Engineer: The target is a K Homology domain-containing protein: MIEVLLVPRDRINVIKDEEVVKKLEASIKIKLSFEENSVIIDGEGLELLQAKSIVKAIGRGFSPEKAFRLLSEEENLEIIELSEFNDKKIKILKSRLIGTNGKTWKMIESFSGCAVSVYGKTVSMIGKYEQMNIAREAVKMIIRGSKHSKVYSFLHQAEL

The starting minibinder is: QEKLSKFLDFMNSELYDEFLERHGIDDDDVDDFADAAVGLFMGDDDDFDYDDFLPGDDDLKEIMLKRKERAKKYKELAKEFLAELEALAAAQ

The two are predicted to dock like this:
Amino acid sequence: MIEVLLVPRDRINVIKDEEVVKKLEASIKIKLSFEENSVIIDGEGLELLQAKSIVKAIGRGFSPEKAFRLLSEEENLEIIELSEFNDKKIKILKSRLIGTNGKTWKMIESFSGCAVSVYGKTVSMIGKYEQMNIAREAVKMIIRGSKHSKVYSFLHQAEL
Amino acid sequence: QEKLSKFLDFMNSELYDEFLERHGIDDDDVDDFADAAVGLFMGDDDDFDYDDFLPGDDDLKEIMLKRKERAKKYKELAKEFLAELEALAAAQ
């Protein structure tokens, strides 16, 4: 069965890397090929779904190393769209999600255990069910306009 | 580690809010202060590479660098907040 995924131009070369392709095809029973801005995945069932998630994660700005967390069935990818906001607001939200010297991003990753990526008009997370609940709420708090101090306090209280 | 945990508890307290008000920290700057404060415990990473983190997004990178410059004044104030918390803990 063949699936075709569109991937941002800036991200396609990350997926095309020989070691990335080799590891993905060795880890999952699928075959990758490429056509311009498309990643073509030939595979079956759960392996195809898993490979799609990994390719999507790299397309949303995750490094291959972080995207490969999705080889575990316990790990999930969630993509939160920011496209309902105008471009100026999106830049402000991305600035707040990253924080000065990346502190907000680091706080979310450290306290939730999720990997977090801010790319284009999305913020995305990779994590297990409970980790995802924590990271998602922190991200939603920031999007709703909560101050960083409240987000950091929430992360501390929510950490297992 | 434990200091960070205790510090984060105070960030949700009236003591934190009073400190902000007493020092006239503008609502527009409260996030910069909070980030500077947690930076005291997480290591001051002057080498955080915005080019590596935000490749090809020059507008956002410019915004982040301006925030970094604004935040420099809050590093010393964040140390004052920590000192006040330590003094309060010692008095109890």
């Amino acid at each position: 069965m063949i699936e075709v995924l569109l991937v941002p131009r800036d991200r396609i070369n990350v997926i095309k890397d020989e070691e990335v392709v080799k590891k993905l095809e060795a880890s999952i029973k699928i075959k990758l090929s490429f056509e311009e801005n498309s990643v073509i995945i030939d595979g079956e069932g759960l392996e195809l779904l898993q490979a799609k998630s990994i390719v999507k994660a790299i397309g949303r700005g995750f490094s291959p190393e972080k995207a490969f967390r999705l080889l575990s069935e316990e790990e999930n990818l969630e993509i939160i769209e920011l496209s309902e906001f105008n471009d100026k607001k999106i830049k402000i939200l991305k600035s707040r999600l990253i924080g000065t010297n990346g502190k907000t991003w680091k706080m979310i990753e450290s306290f939730s255990g999720c990997a977090v990526s801010v790319y284009g008009k999305t913020v995305s997370m990779i994590g297990k069910y409970e980790q995802m609940n924590i990271a998602r709420e922190a991200v939603k708090m920031i999007i709703r306009g909560s101050k960083h101090s409240k987000v950091y306090s929430f992360l501390h209280q929510a950490e297992l | 580690q434990e200091k960070l945990s205790k510090f984060l508890d105070f960030m949700n307290s009236e003591l934190y809010d009073e400190f902000l008000e007493r020092h006239g920290i503008d609502d527009d700057d409260v996030d910069d202060f909070a980030d500077a404060a947690v930076g005291l415990f997480m290591g001051d990473d002057d080498d955080f590479d915005y080019d590596d983190f935000l490749p090809g997004d020059d507008d956002l990178k410019e915004i982040m660098l301006k925030r970094k410059e604004r935040a420099k004044k809050y590093k010393e104030l964040a140390k004052e907040f920590l000192a006040e918390l330590e003094a309060l803990a010692a008095a109890q």

What does the site look like?

Analyst: It is largely helical and rich in lysine. Residues named from 91 upward are the target's; lower numbers are the binder's. Binder helix 1 lies against Ser149 to His156, helix 3 against Lys103 and His148, the following loop near Trp105, and helix 4 along Lys91 to Asn101. All structures and outcomes here are predictions, so experiments could disagree.

Engineer: What happens with isoleucine 63 to threonine and arginine 67 to serine, in helix 4?

Analyst: Predicted binding is unchanged. Thr63 settles against Lys91, and Ser67 trades arginine's hydrogen bonds to Ser95 for one to Thr100, perhaps an even exchange. The starting design stays.

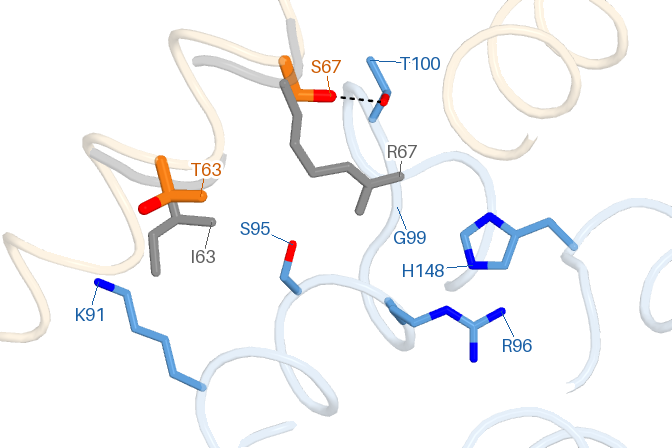
Isoleucine 63 to threonine and arginine 67 to serine near Lys91, Ser95 and Thr100, with old side chains gray, new ones orange and target residues blue. These views use one predicted model apiece and draw its polar contacts as dashes; the text counts only contacts that most of the models share.

Engineer: And leucine 8 to valine, asparagine 12 to histidine, aspartate 31 to proline and aspartate 57 to serine?

Analyst: That comes out far behind in the prediction, with no reliable placement on the target. It removes the salt bridges from Asp31 to Arg96 and Asp57 to Lys94, and proline may distort helix 3.

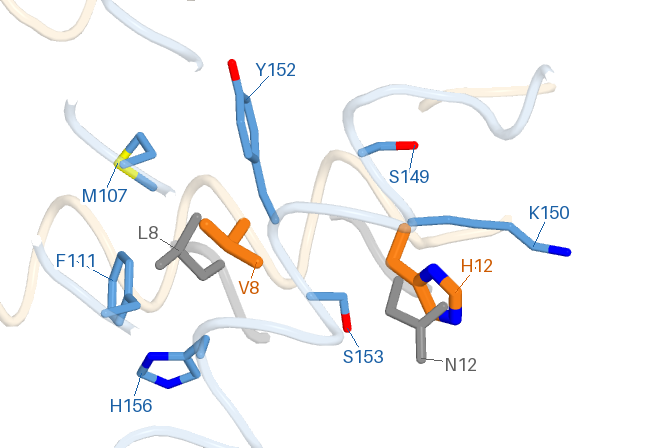
Leucine 8 to valine and asparagine 12 to histidine near Phe111, Lys150 and His156.

Engineer: Glutamine 1 to serine and serine 5 to glycine, at the N-terminus?

Analyst: Predicted binding is improved, so both carry forward. Gly5 keeps only the backbone hydrogen bond to His156, and Leu4 gains Phe111. That gain also appears in the first step, so the contacts leave the improvement unexplained.

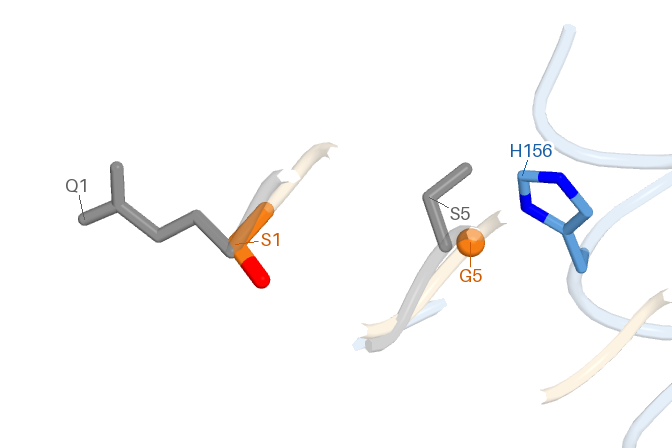
Glutamine 1 to serine and serine 5 to glycine, with His156.

Engineer: Methionine 42 to glutamine in helix 3, with leucine 60 to methionine in helix 4?

Analyst: The prediction is level with the best design so far, so neither is kept. Position 42 shifts from Lys106 to Lys103, and Met60 reaches Lys91, while Asp35 loses a hydrogen bond to Thr100.

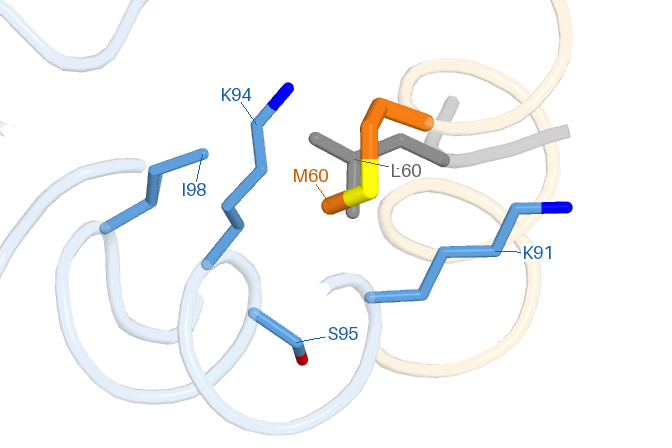
Leucine 60 to methionine beside Lys91, Lys94 and Ser95.

Engineer: How about aspartate 31 to histidine and, in the loop, phenylalanine 48 to glutamine?

Analyst: Predicted binding is greatly reduced. His31 still bonds to the His148 backbone but forfeits the Arg96 salt bridge. Gln48 bonds to Lys106 but abandons the ring's packing against Asn101, Gly102 and Trp105. Either loss could matter.

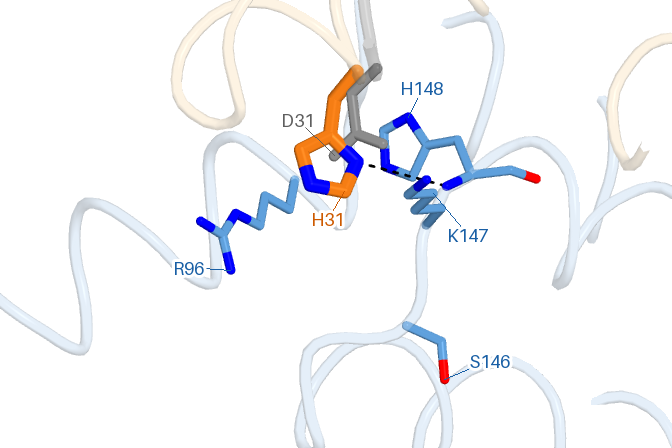
Aspartate 31 to histidine beside Arg96, Lys147 and His148.

Engineer: Methionine 11 to leucine, leucine 40 to valine, leucine 60 to methionine and leucine 85 to phenylalanine?

Analyst: These come out ahead in the prediction and are all kept. Leu11 still touches Ser149, Met60 adds Lys91, and positions 40 and 85 stay off the target. Along helix 1, Leu8 leaves Met107 and Phe111 for Tyr152, while Ser1 and Leu4 engage His156. No single edit can be credited.

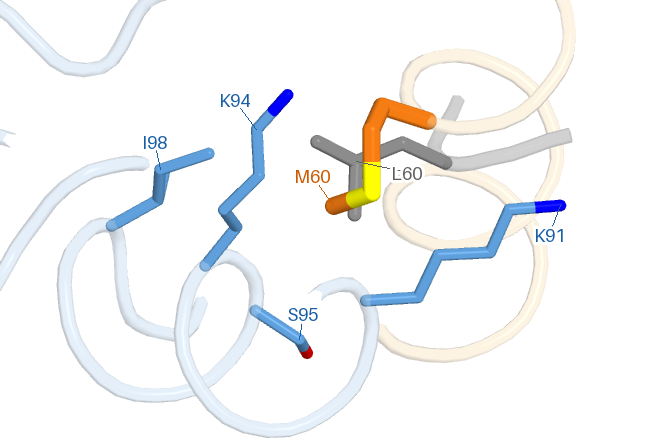
Leucine 60 to methionine among Lys91, Lys94, Ser95 and Ile98.

Engineer: What about aspartate 35 to phenylalanine and arginine 67 to asparagine?

Analyst: Predicted binding falls sharply, and the binder shifts. Asn67 still bonds to Ser95, but the ring at 35 cannot replace aspartate's hydrogen bonds to His148, Tyr152 and the Thr100 backbone. That polar pocket in front of helix 3 is the likelier source of the loss.

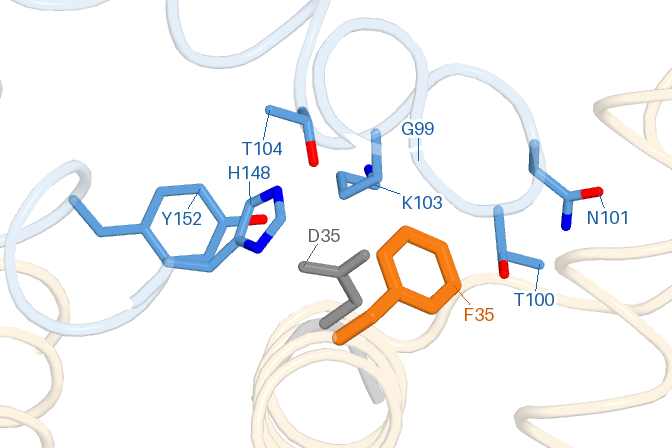
Aspartate 35 to phenylalanine near Thr100, His148 and Tyr152.

Engineer: Leucine 8 to serine, valine 38 to tyrosine, tyrosine 50 to serine and aspartate 59 to glutamine?

Analyst: The set lands far behind in the prediction. Little Ser8 loses Tyr152 and His156, bulky Tyr38 loses Lys103, Ser50 no longer reaches Asn101, and neutral Gln59 gives up the Lys91 salt bridge. The cost may be shared.

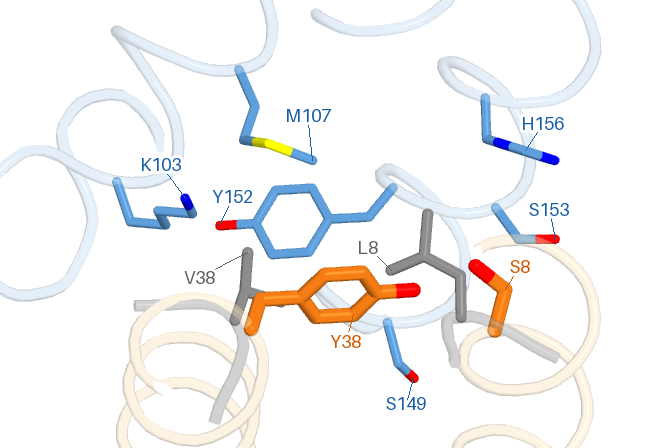
Leucine 8 to serine and valine 38 to tyrosine near Met107, Tyr152 and His156.

Engineer: Aspartate 31 to proline with phenylalanine 48 to arginine?

Analyst: Predicted binding is much reduced. Pro31 merely rests on His148, without the salt bridge or hydrogen bond. Arg48 retains only Lys106 of the ring's partners, placing like charges together, which is probably unfavorable.

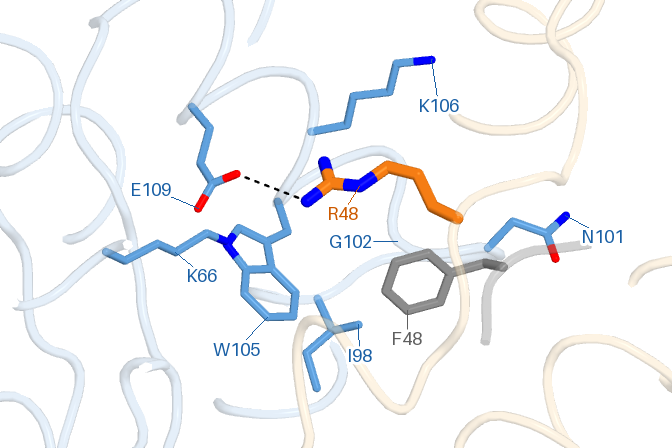
Phenylalanine 48 to arginine near Asn101, Trp105 and Lys106.

Engineer: Tyrosine 16 to alanine in helix 2, methionine 42 to glutamine, and phenylalanine 53 to tyrosine in the loop?

Analyst: Predicted binding is improved, making this the best design so far. Ala16 sheds only a faint Ser149 contact. Gln42 swaps Met107 packing for a hydrogen bond to Lys103, and Asn12 gains one to Ser153. Tyr53 keeps Trp105 but loses Ile98 and Val118. The new bonds may help, though Gln42 brings no gain in its earlier pairing.

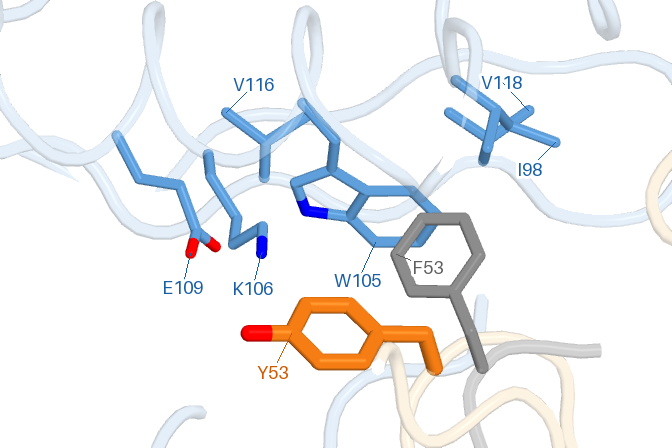
Phenylalanine 53 to tyrosine near Ile98, Trp105 and Val118.

Engineer: Glycine 5 to serine and arginine 67 to lysine?

Analyst: The prediction barely moves, and neither is adopted. Position 5 only grazes His156 either way. Lys67 leans on Thr100 without arginine's hydrogen bonds, suggesting those are dispensable.

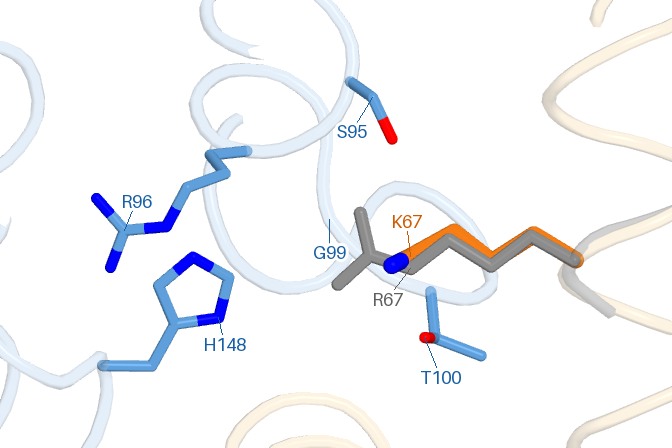
Arginine 67 to lysine beside Ser95 and Thr100.

Engineer: Leucine 8 to histidine, leucine 11 to glutamine and tyrosine 50 to isoleucine?

Analyst: They come out far behind in the prediction. His8 loses His156 while gaining Met107 and Ser153, Gln11 keeps Ser149, and Ile50 drops a marginal Asn101 contact. Polar replacements for two leucines may unsettle helix 1.

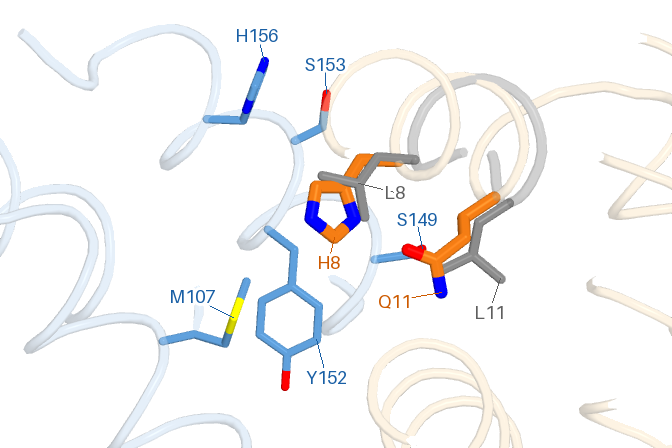
Leucine 8 to histidine and leucine 11 to glutamine near Ser149, Tyr152 and His156.

Engineer: Tyrosine 53 to valine and lysine 68 to alanine?

Analyst: Predicted binding is unchanged, so Tyr53 and Lys68 stay. Val53 nestles among Ile98, Trp105 and Val118, suggesting this hydrophobic patch needs no ring at 53. Ala68, in helix 4, largely lets go of Asn101.

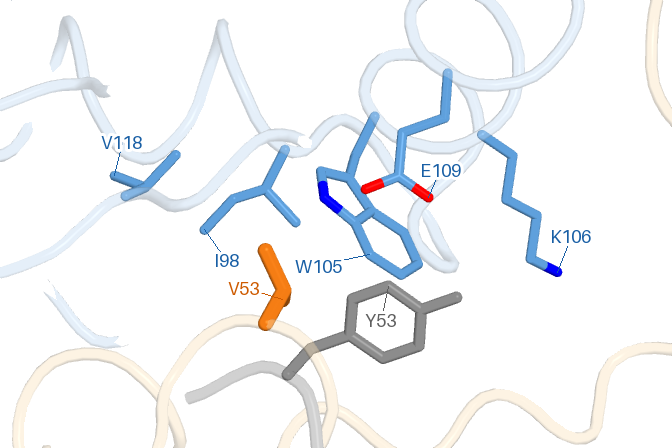
Tyrosine 53 to valine beside Ile98, Trp105 and Val118.

Engineer: Asparagine 12 to aspartate, valine 38 to alanine and glutamine 42 to lysine?

Analyst: Predicted binding is reduced. Asp12 keeps a bond to the Ser149 side chain but loses those to its backbone and Ser153. Ala38 is too short for Lys103 and Tyr152, and Lys42 loses Lys103, possibly through charge repulsion.

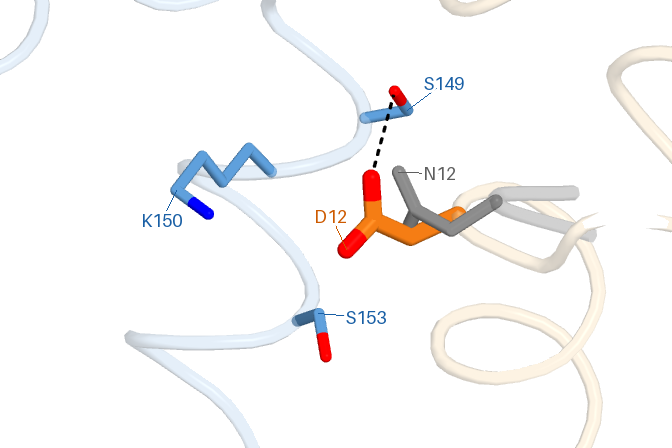
Asparagine 12 to aspartate beside Ser149, Lys150 and Ser153.

Engineer: Aspartate 32 to glutamine in helix 3, with phenylalanine 48 to tryptophan?

Analyst: It is a draw in the prediction, so neither carries forward. Gln32 loses a hydrogen bond to Thr100. Trp48 retains phenylalanine's partners and adds Trp105, so a larger ring appears to fit.

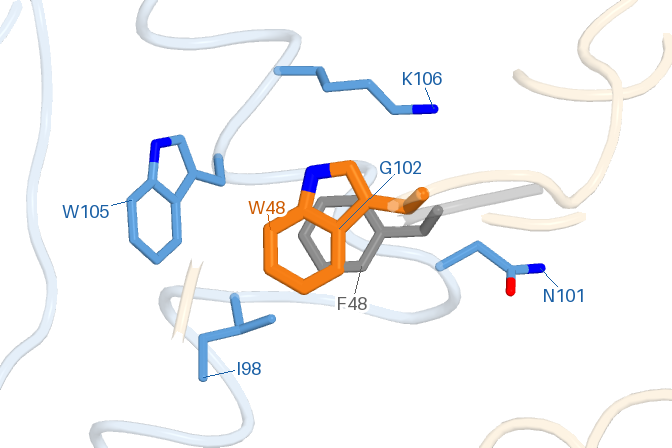
Phenylalanine 48 to tryptophan among Ile98, Asn101, Trp105 and Lys106.

Engineer: Leucine 8 to valine, aspartate 31 to proline and, in the loop, leucine 54 to valine?

Analyst: Predicted binding drops steeply. The shorter valines lose His156 at position 8 and firm packing on Ile98 and Trp105 at 54. Pro31 again lacks the Arg96 salt bridge, and Asp35 loses its bond to His148.

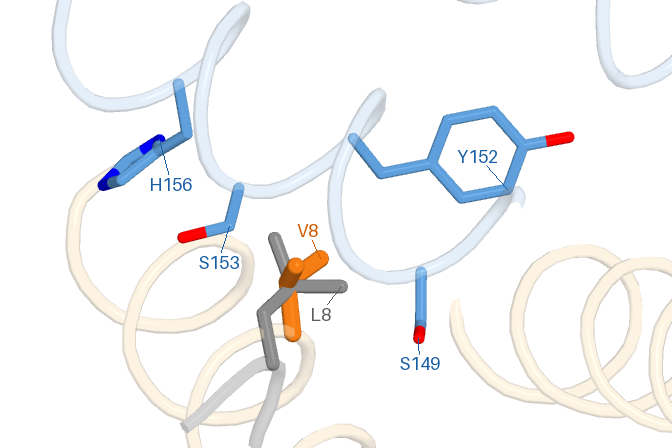
Leucine 8 to valine near Tyr152, Ser153 and His156.

Engineer: Glycine 5 to serine, asparagine 12 to glutamine, glutamine 42 to serine and alanine 71 to serine?

Analyst: This comes out behind in the prediction. Ser5 touches His156, and Ser71 in helix 4 still only brushes Thr100. The longer Gln12 loses the hydrogen bonds to Ser149 and Ser153, and the shorter Ser42 loses the one to Lys103, so reach may matter at both.

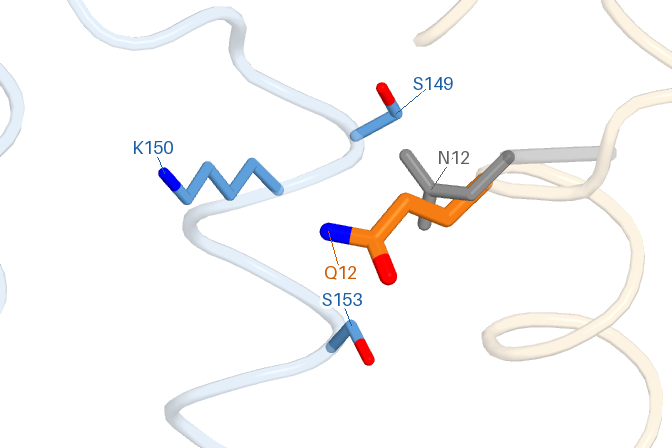
Asparagine 12 to glutamine beside Ser149, Lys150 and Ser153.

Engineer: Which design is best overall?

Analyst: The one from the step introducing Ala16, Gln42 and Tyr53, which also carries Ser1, Gly5, Leu11, Val40, Met60 and Phe85. It is far ahead of the start in predicted binding, with a confidently modelled interface: SEKLGKFLDFLNSELADEFLERHGIDDDDVDDFADAAVGVFQGDDDDFDYDDYLPGDDDMKEIMLKRKERAKKYKELAKEFLAEFEALAAAQ

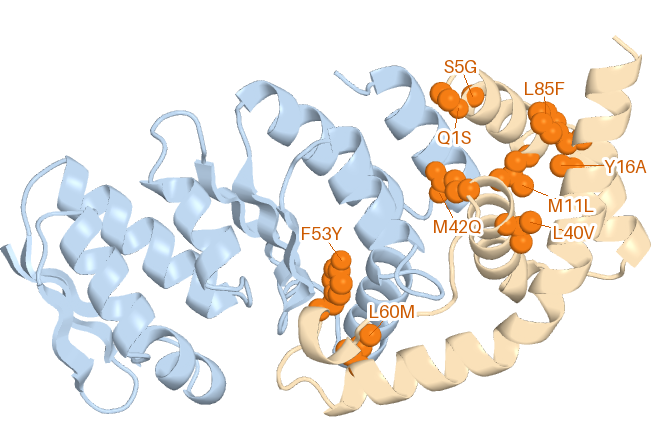
The final complex, with the target pale blue, the binder pale orange and side chains that differ from the start as orange spheres.

Engineer: What does this target want from a binder?

Analyst: The predictions favor aspartates in helix 3, with Asp31 pairing with Arg96 and Asp35 bonding to Thr100, His148 and Tyr152. They favor hydrophobic packing from Leu8 on Tyr152 and His156, Val38 on Met107 and Tyr152, and an aromatic at 48 with Leu54 around Ile98 and Trp105. Asn12 and Gln42 supply hydrogen bonds at a suitable reach, while positions 53, 67 and 68 look tolerant.

Since edits come in groups, these assignments are inferences. The predictions argue against replacing Asp31 or Asp35, shrinking Leu8 or making it polar, resizing Val38, and putting polar or positive side chains at 48.